The target is a DMP19 family protein from Campylobacter curvus.

Target sequence: MVQKHIVITKKTIENLNEDNYFDVIEPLWFSVDIYDSYEIYERTLQPFSREQRYVFATEWLIAEVGNGGFEQFFDNSTGIVLKDALDGFRQLGCDDALSVIERVMECYGVFPSLDRKTRWAEMENISDEEWDKIDALDSEFYELEIYPKMLSYIKANADKFLFDGVVDTE

Starting minibinder sequence: SRRKERREEEREKRKEEVLKEIKEILERYGIDVEEFEDVLEEMPLYFLEQMLKALRRAEEKGKDAEEILEVVLSFFKMWKIYER

Co-folded model of the target and the binder:
Amino acid sequence: MVQKHIVITKKTIENLNEDNYFDVIEPLWFSVDIYDSYEIYERTLQPFSREQRYVFATEWLIAEVGNGGFEQFFDNSTGIVLKDALDGFRQLGCDDALSVIERVMECYGVFPSLDRKTRWAEMENISDEEWDKIDALDSEFYELEIYPKMLSYIKANADKFLFDGVVDTE
Amino acid sequence: SRRKERREEEREKRKEEVLKEIKEILERYGIDVEEFEDVLEEMPLYFLEQMLKALRRAEEKGKDAEEILEVVLSFFKMWKIYER
Repeated sequence: MVQKHIVITKKTIENLNEDNYFDVIEPLWFSVDIYDSYEIYERTLQPFSREQRYVFATEWLIAEVGNGGFEQFFDNSTGIVLKDALDGFRQLGCDDALSVIERVMECYGVFPSLDRKTRWAEMENISDEEWDKIDALDSEFYELEIYPKMLSYIKANADKFLFDGVVDTE
Repeated sequence: SRRKERREEEREKRKEEVLKEIKEILERYGIDVEEFEDVLEEMPLYFLEQMLKALRRAEEKGKDAEEILEVVLSFFKMWKIYER
């Protein structure tokens, strides 16, 4: 067991920028379980604020889409964060991101399951033509300027991101 | 599938372009690219693109070589946390 003491203060948040914003959700990266069930995901989120939850979920979606598109996001366990990411983009005021994701979901055909194996079955029913549309939406999503709004959200809600605690990094 | 092959080719081409730009910036600051080359080439595209944006901002603000290096190392840290 390797433990890390993480301290996030108002000064930490005042110094946040697009290059280090990730530091504010580092406690969640080590504490929140996205790899099992939605029930476990919810349970491991209990120590954290709704605002932390939204930034965590939106960041997972952004990173996965940036690395391998929406297909990767749905294929990986990360798809479990979808509901929180949608709520998060709404709270961030990212209507453009919401519009893209909603159009992806139209191509997907159903609300993507929170269960990974069910998502794999859903994805097998998506035609190559619909995948081509989703691929184009990956490109559209990539061009969006999300981080300035995410950063503003964090700074406007600084008291909800404070942390002083020990996490297990293993 | 043929679609997945096209997508992988596009990502590889973009990754090569992004890596080239990152290395050019580091060389302008006298930072030894060979020290980081293996790690940079392993990093996923998303992290490399975020790093490139941060390096460009740092360069525009007149940061020095030590500050440029700190940007690179911060993105190595972020990637390692994601990988866990």

All structures and binding outcomes here are computed predictions, with nothing measured in the lab.

The first candidate is p.Leu45Ala, in helix 3 of the binder, where the leucine only grazes the target's Asn67. It is predicted to bind worse than the starting sequence, which remains the working design. The model cannot place the variant reliably. So faint a contact hardly explains this, though leucine's bulk may help hold the helix in position.

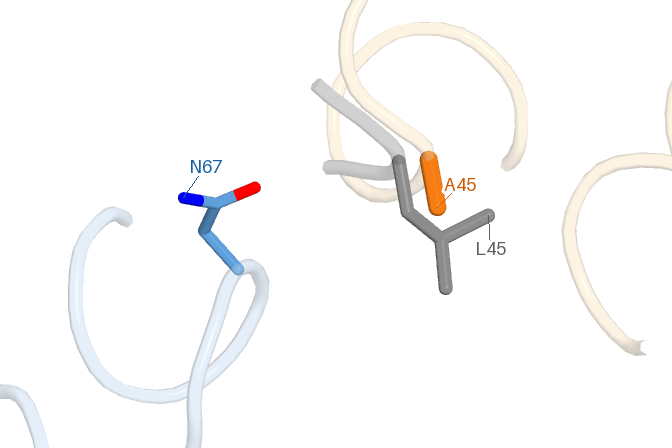
Close-up of p.Leu45Ala near Asn67, with the old side chain in gray, the new one in orange and target residues in blue. Only one of the repeated predictions is pictured each time, with dashes for its possible hydrogen bonds; the discussion ignores those that don't recur across predictions.

Next is p.Arg7Tyr in helix 1. The arginine rests against the target's Asp135 and forms salt bridges with it and Asp138. This candidate is predicted to bind much worse and is dropped. No dependable binding arrangement emerges, probably because a rigid, neutral ring cannot supply the positive charge this acidic patch attracts.

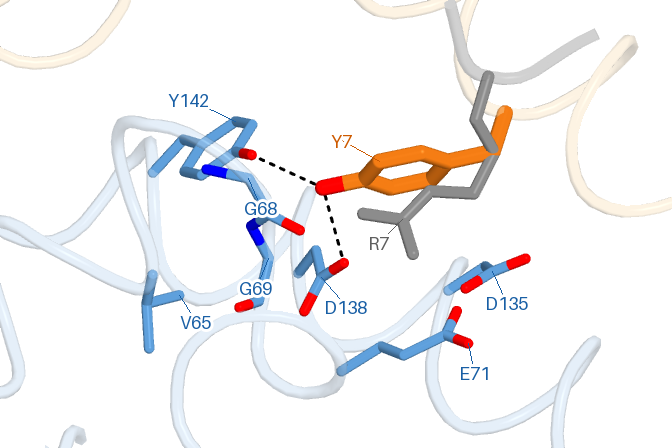
Position 7 with p.Arg7Tyr, shown with target residues including Glu71, Asp135 and Asp138.

With p.Glu49Gln, a helix 3 glutamate that lies against the target's Tyr142 and hydrogen-bonds to it loses its charge. Predicted binding is about the same, so Glu49 stays. Glutamine makes both of the same contacts, suggesting that shape and hydrogen bonding matter more here than charge.

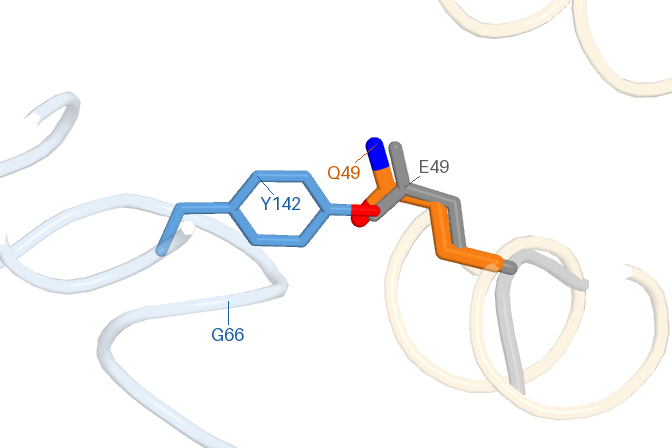
The p.Glu49Gln substitution beside the target's Gly66 and Tyr142.

Farther along helix 3, p.Arg57Ala replaces an arginine that leans on the target's Glu18 and pairs with the charges of Glu18 and Asp19. The candidate is predicted to bind worse and is set aside. Its position on the target is uncertain. Alanine has neither the reach nor the charge to engage that acidic loop, which likely costs the binder an anchor.

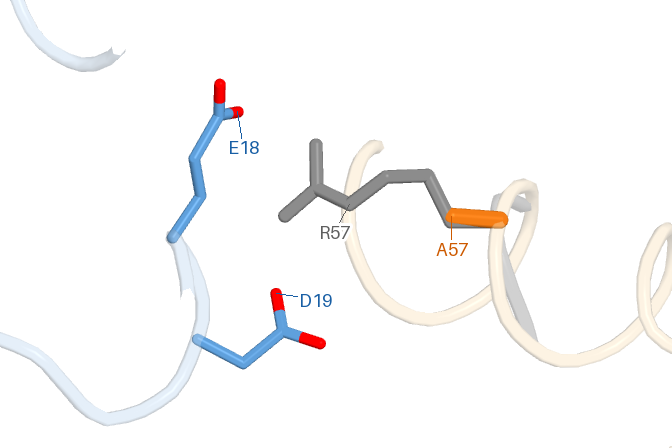
The p.Arg57Ala variant overlaid on the earlier design's pose, near the target's Glu18 and Asp19.

Back in helix 1, p.Arg14Leu changes a residue with no consistent target contact. Predicted binding hardly moves, and the working design is unchanged. Leucine also stays clear of the target. The binder's Arg11 picks up a hydrogen bond to the backbone of the target's Gly66 and contact with Asn67, without evident benefit.

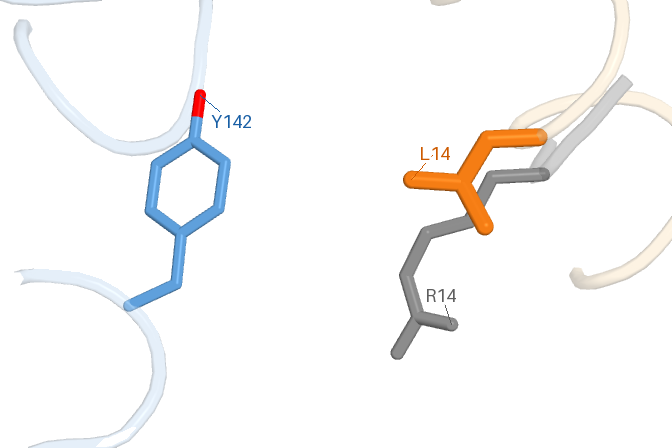
Close-up of p.Arg14Leu with the target's Tyr142.

The combination p.Arg14Glu/p.Phe47Glu/p.Arg57Met alters the noncontacting Arg14, a helix 3 phenylalanine that brushes the target's Asn67, and the arginine paired with the target's Glu18 and Asp19. It is predicted to bind far worse and is discarded, with no trustworthy placement. Removing positive charges and adding negative ones plausibly suits this acidic target poorly, and Phe47 may support the fold, but no single substitution can be blamed.

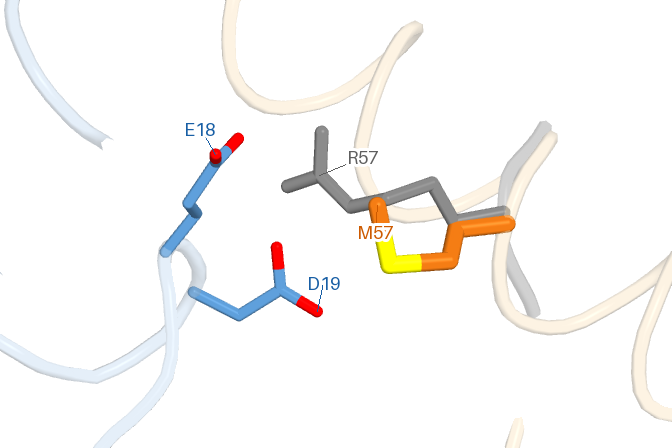
The p.Arg57Met substitution overlaid on the earlier design's pose, with the target's Glu18 and Asp19.

In helix 4, p.Tyr82Lys replaces a ring nestled against the target's Trp29, Trp60 and Ala63. The resulting candidate is predicted to bind worse, so tyrosine stays. The model finds no clear way to dock it. A flexible, charged lysine is probably a poor partner for these nonpolar side chains, whatever the target's overall acidity.

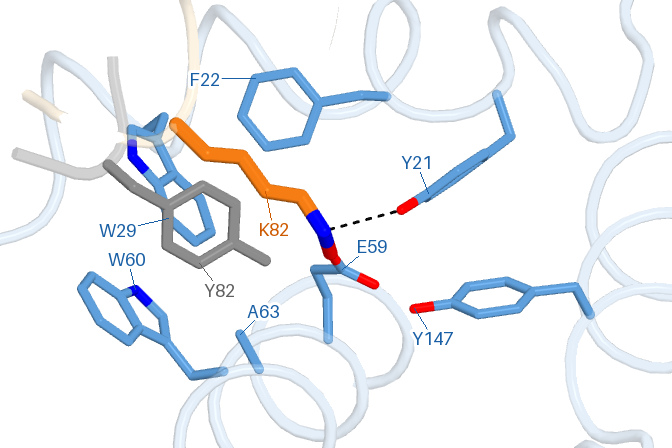
Position 82 with p.Tyr82Lys, among target residues including Trp29, Trp60 and Ala63.

The substitution p.Pro44Leu sits in the loop before helix 3, where proline touches the target's Asn67. This candidate is predicted to bind better and becomes the working design. Leucine keeps that contact, while the binder's Ser74 gains a hydrogen bond to the backbone of the target's Asp19. Freeing the loop from proline's constraint may let the helices settle more favorably.

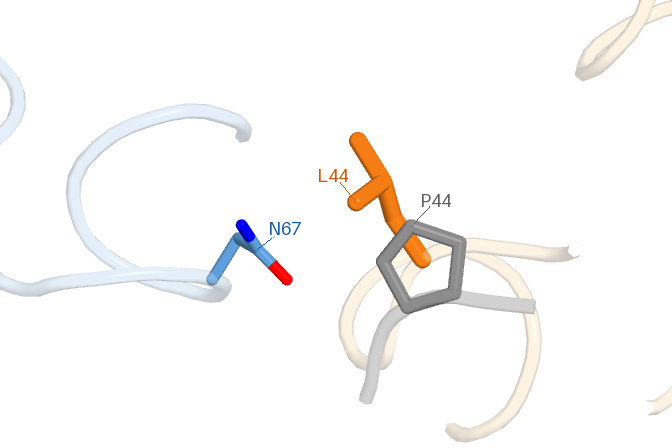
The p.Pro44Leu substitution next to the target's Asn67.

Then comes p.Ala54Gly, at a helix 3 position that only just reaches the target's Asp19. It is predicted to bind much better, and the working design now carries both Leu44 and Gly54. Glycine makes the same marginal contact, so the contacts do not explain the gain. Losing the methyl group might relieve crowding, despite glycine's usual cost to helix stability.

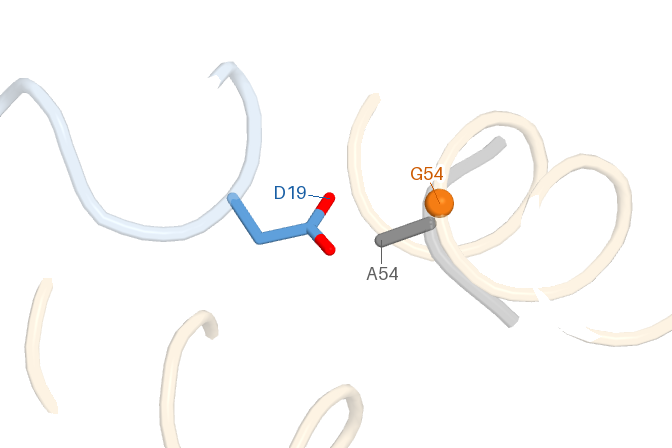
Close-up of p.Ala54Gly by the target's Asp19.

With p.Arg11Glu, the charge is reversed on a helix 1 residue that lies against the target's Gly68 and hydrogen-bonds to its backbone. The candidate is predicted to bind far worse and is not kept. Glutamate merely skims the target's Asn67 and Gly68. The binder's Arg7 also stops packing against the target's Asp135, and the binder's Tyr46 loses hydrogen bonds to the target's Tyr21 and Glu59. A likely cause is that glutamate cannot donate hydrogen bonds to backbone carbonyls and brings negative charge to an acidic region.

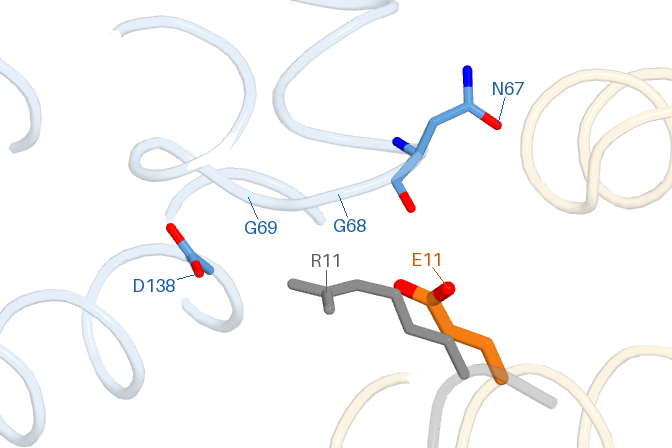
The p.Arg11Glu substitution with the target's Asn67, Gly68, Gly69 and Asp138.

The next candidate is p.Arg7Lys/p.Met78His/p.Ile81Leu. Arg7 pairs with the target's Asp135 and Asp138. In helix 4, Met78 contacts the target's Tyr21 and Phe22, while Ile81 sits against Phe22, Glu26, Trp29 and Phe30, with a backbone hydrogen bond to Trp29. The trio is predicted to bind better, and all three enter the working design.

Lys7 keeps the salt bridges, adds one to the target's Glu71 and hydrogen-bonds to the Gly68 backbone. His78 retains contact with the target's Phe22 and hydrogen-bonds to Glu59, while Leu81 preserves isoleucine's contacts apart from Phe22. The binder's Arg11 shifts its packing to the target's Asn67 and bonds to the Gly66 and Asn67 backbone. The new polar contacts may account for the gain, although credit cannot be divided. Tyr46 of the binder again loses its bonds to the target's Tyr21 and Glu59, so those seem dispensable.

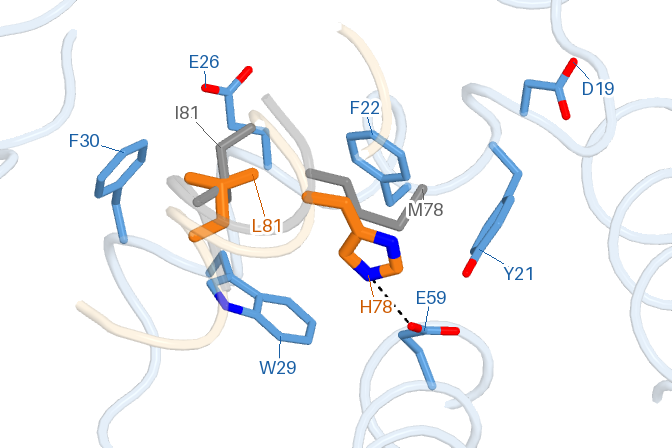
The p.Ile81Leu and p.Met78His substitutions, with target residues including Phe22, Trp29, Phe30 and Glu59.

In helix 3, p.Gln50Ser shortens a side chain that makes only glancing contact with the target's Tyr147. This candidate is predicted to bind much worse, so glutamine remains. No convincing complex is modelled. The light original contact does not account for such a drop, though serine may leave a gap or weaken the helix.

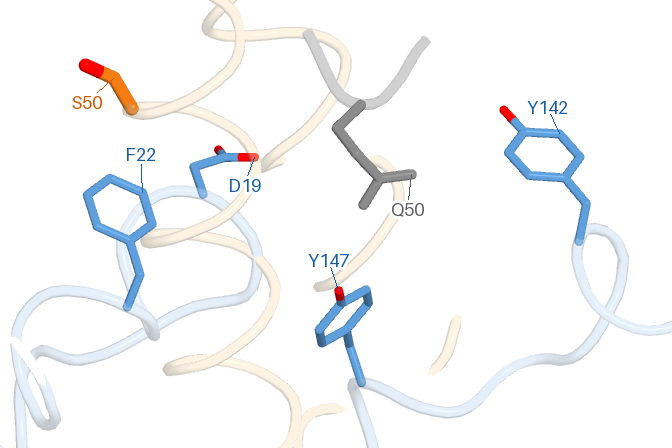
The p.Gln50Ser variant overlaid on the earlier design's pose, near target residues including Tyr142 and Tyr147.

Returning to the loop, p.Leu44Tyr puts a ring in place of the leucine resting on the target's Asn67. Predicted binding is essentially unchanged, and leucine is retained. Tyrosine also rests on Asn67, while the binder's Tyr82 loses its packing against the target's Glu64. Both residues doing similarly fits the idea that leaving proline behind matters more than the exact replacement.

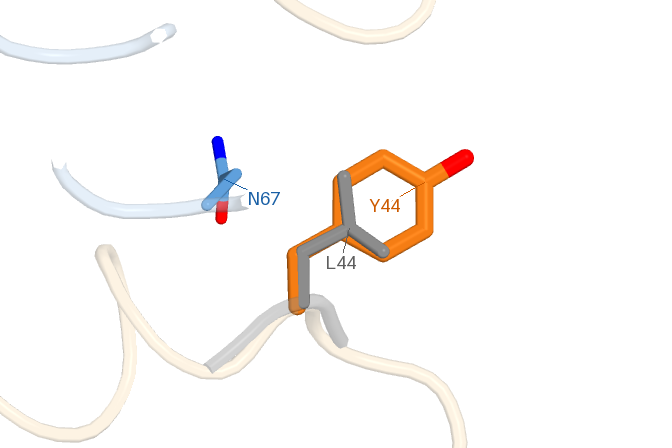
Close-up of p.Leu44Tyr beside the target's Asn67.

With p.Gln50Arg, the residue grazing the target's Tyr147 becomes longer and positively charged. The candidate is predicted to bind about as well as the working design and is not adopted. Arginine lies against the target's Tyr21 and Tyr147 and hydrogen-bonds to both, as well as to the Glu18 backbone. Meanwhile, the binder's Tyr82 loses a hydrogen bond to the target's Asn67. That loss, or the cost of immobilizing and desolvating arginine, may offset the additions.

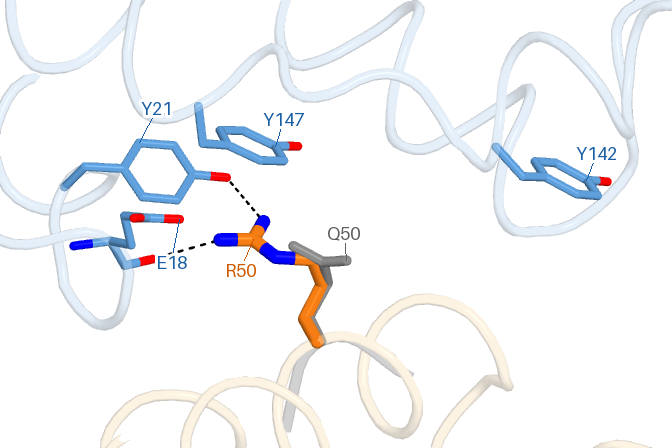
The p.Gln50Arg substitution with the target's Glu18, Tyr21, Tyr142 and Tyr147.

The candidate p.Ile31Val/p.Gln50Arg/p.Trp79Tyr combines that replacement near the target's Tyr147 with changes at a loop position and a helix 4 position, neither in steady contact with the target. There is no appreciable difference in predicted binding, and none is carried forward. Arg50 makes the same hydrogen bonds but packs only against Tyr147, and the binder's Ser74 loses its bond to the target's Asp19. Val31 and Tyr79 stay out of the interface and appear tolerated in this combination.

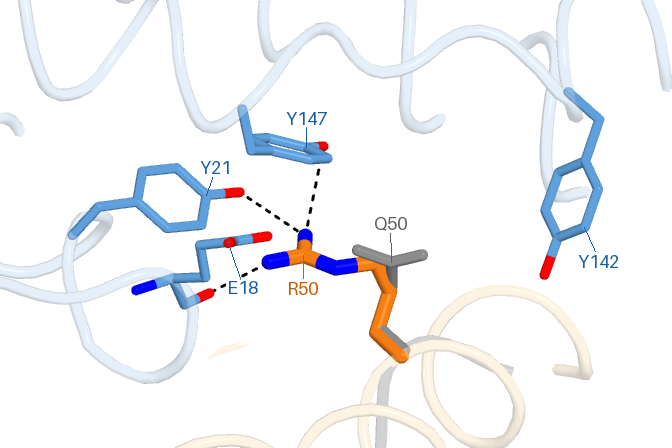
The p.Gln50Arg substitution within the combined candidate, shown with the target's Glu18, Tyr21, Tyr142 and Tyr147.

In helix 4, p.Phe75Lys replaces a ring that lies against the target's Asp19. It is predicted to bind far worse and is left behind. The model cannot settle on a placement, even though lysine could in principle pair with aspartate. The ring's broad surface probably matters more, either against the target's loop or within the binder's fold.

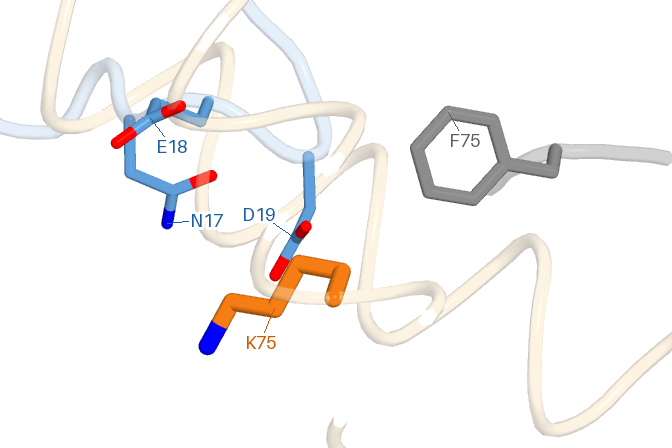
The p.Phe75Lys variant overlaid on the earlier design's pose, near the target's Asn17, Glu18 and Asp19.

Another candidate is p.Tyr46Met/p.His78Phe/p.Leu81Asp. Tyr46, in helix 3, covers the target's Ile62, Ala63, Gly66 and Asn67 and hydrogen-bonds to Tyr147 and, through the backbone, Asn67. His78 contacts the target's Phe22 and Glu59, and Leu81 sits against Glu26, Trp29 and Phe30. Together the substitutions are predicted to bind much worse, so the working design stands.

Met46 reaches only the target's Ala63 and Gly66, without the hydrogen bonds. Phe78 spreads across the target's Asp19 through Phe22 but gives up the Glu59 bond. Asp81 places a negative charge among aromatic rings and close to the target's Glu26. Any of these could contribute, and scattered gains, such as a salt bridge from the binder's Arg6 to the target's Asp132, do not compensate.

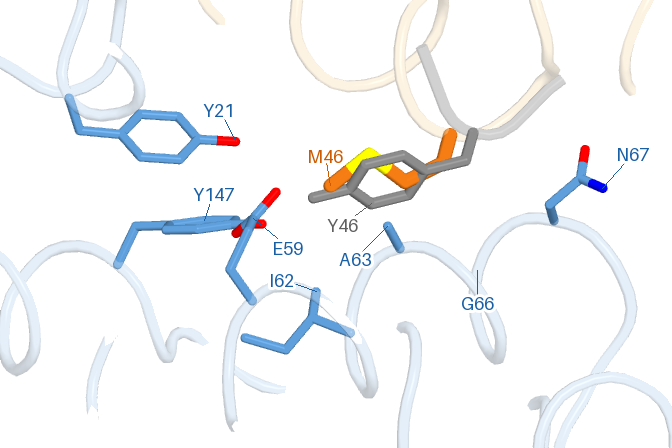
Position 46 with p.Tyr46Met, among target residues including Ile62, Ala63, Gly66, Asn67 and Tyr147.

In helix 1, p.Lys4Arg changes a residue that forms a salt bridge with the target's Glu71. Predicted binding stays about level, and lysine is kept. Arginine makes the same bridge, so either positive side chain seems to serve.

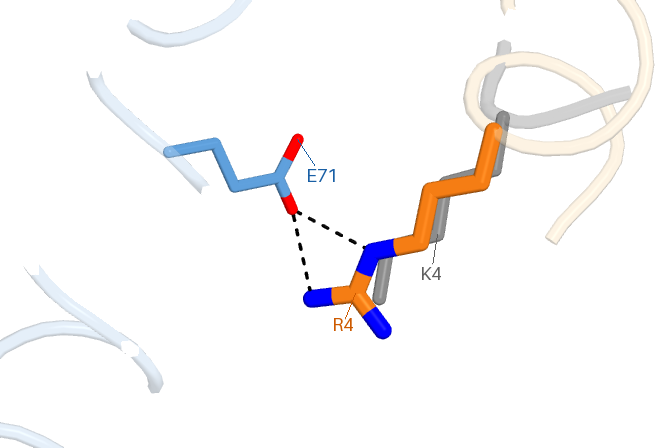
Close-up of p.Lys4Arg with the target's Glu71.

The best design overall is p.Arg7Lys/p.Pro44Leu/p.Ala54Gly/p.Met78His/p.Ile81Leu. It is predicted to bind far better than the starting minibinder, and its interface is modelled with confidence.

Final sequence: SRRKERKEEEREKRKEEVLKEIKEILERYGIDVEEFEDVLEEMLLYFLEQMLKGLRRAEEKGKDAEEILEVVLSFFKHWKLYER

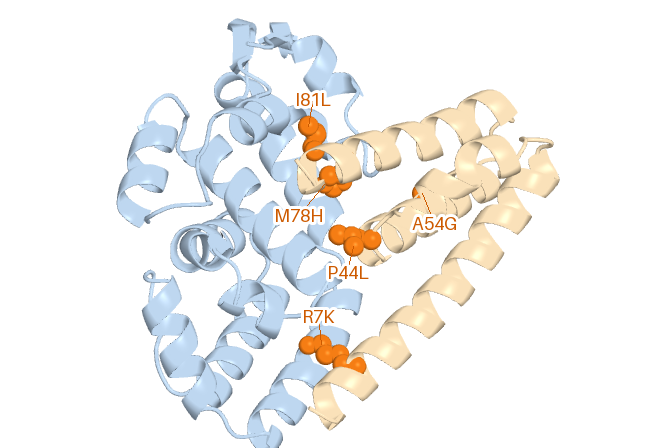
The whole final complex, with the target in pale blue, the binder in pale orange and side chains that differ from the start as orange spheres.

Against this target, the predictions favor positive charges facing the acidic patches. Binder positions 3, 4 and 7 engage the target's region around Glu71, Asp135 and Asp138, with lysine or arginine workable at 4 and 7. The binder's Arg11 donates hydrogen bonds to the target backbone around Gly66 to Gly68, and its Arg57 pairs with the target's Glu18 and Asp19.

Elsewhere, the favored binder residues provide shape and packing. Tyr46 covers the target's surface from Ile62 to Asn67, Phe75 lies on Asp19, and Tyr82 sits against Trp60 and Ala63. His78 and Leu81, supported only as part of a combination, offer a hydrogen-bonding ring by the target's Phe22 and Glu59 and a nonpolar side chain by Trp29 and Phe30. The predictions also favor leucine or tyrosine over proline at binder position 44, leucine at 45, a long polar residue at 50 and glycine at 54.

They argue against losing the positive charge at binder positions 7, 11 or 57, swapping the rings at 75 or 82 for lysine, and trimming 45 or 50 just because their contacts look slight. Acidic residues at 47 and 81 are suspect too, though each was tried only alongside other substitutions.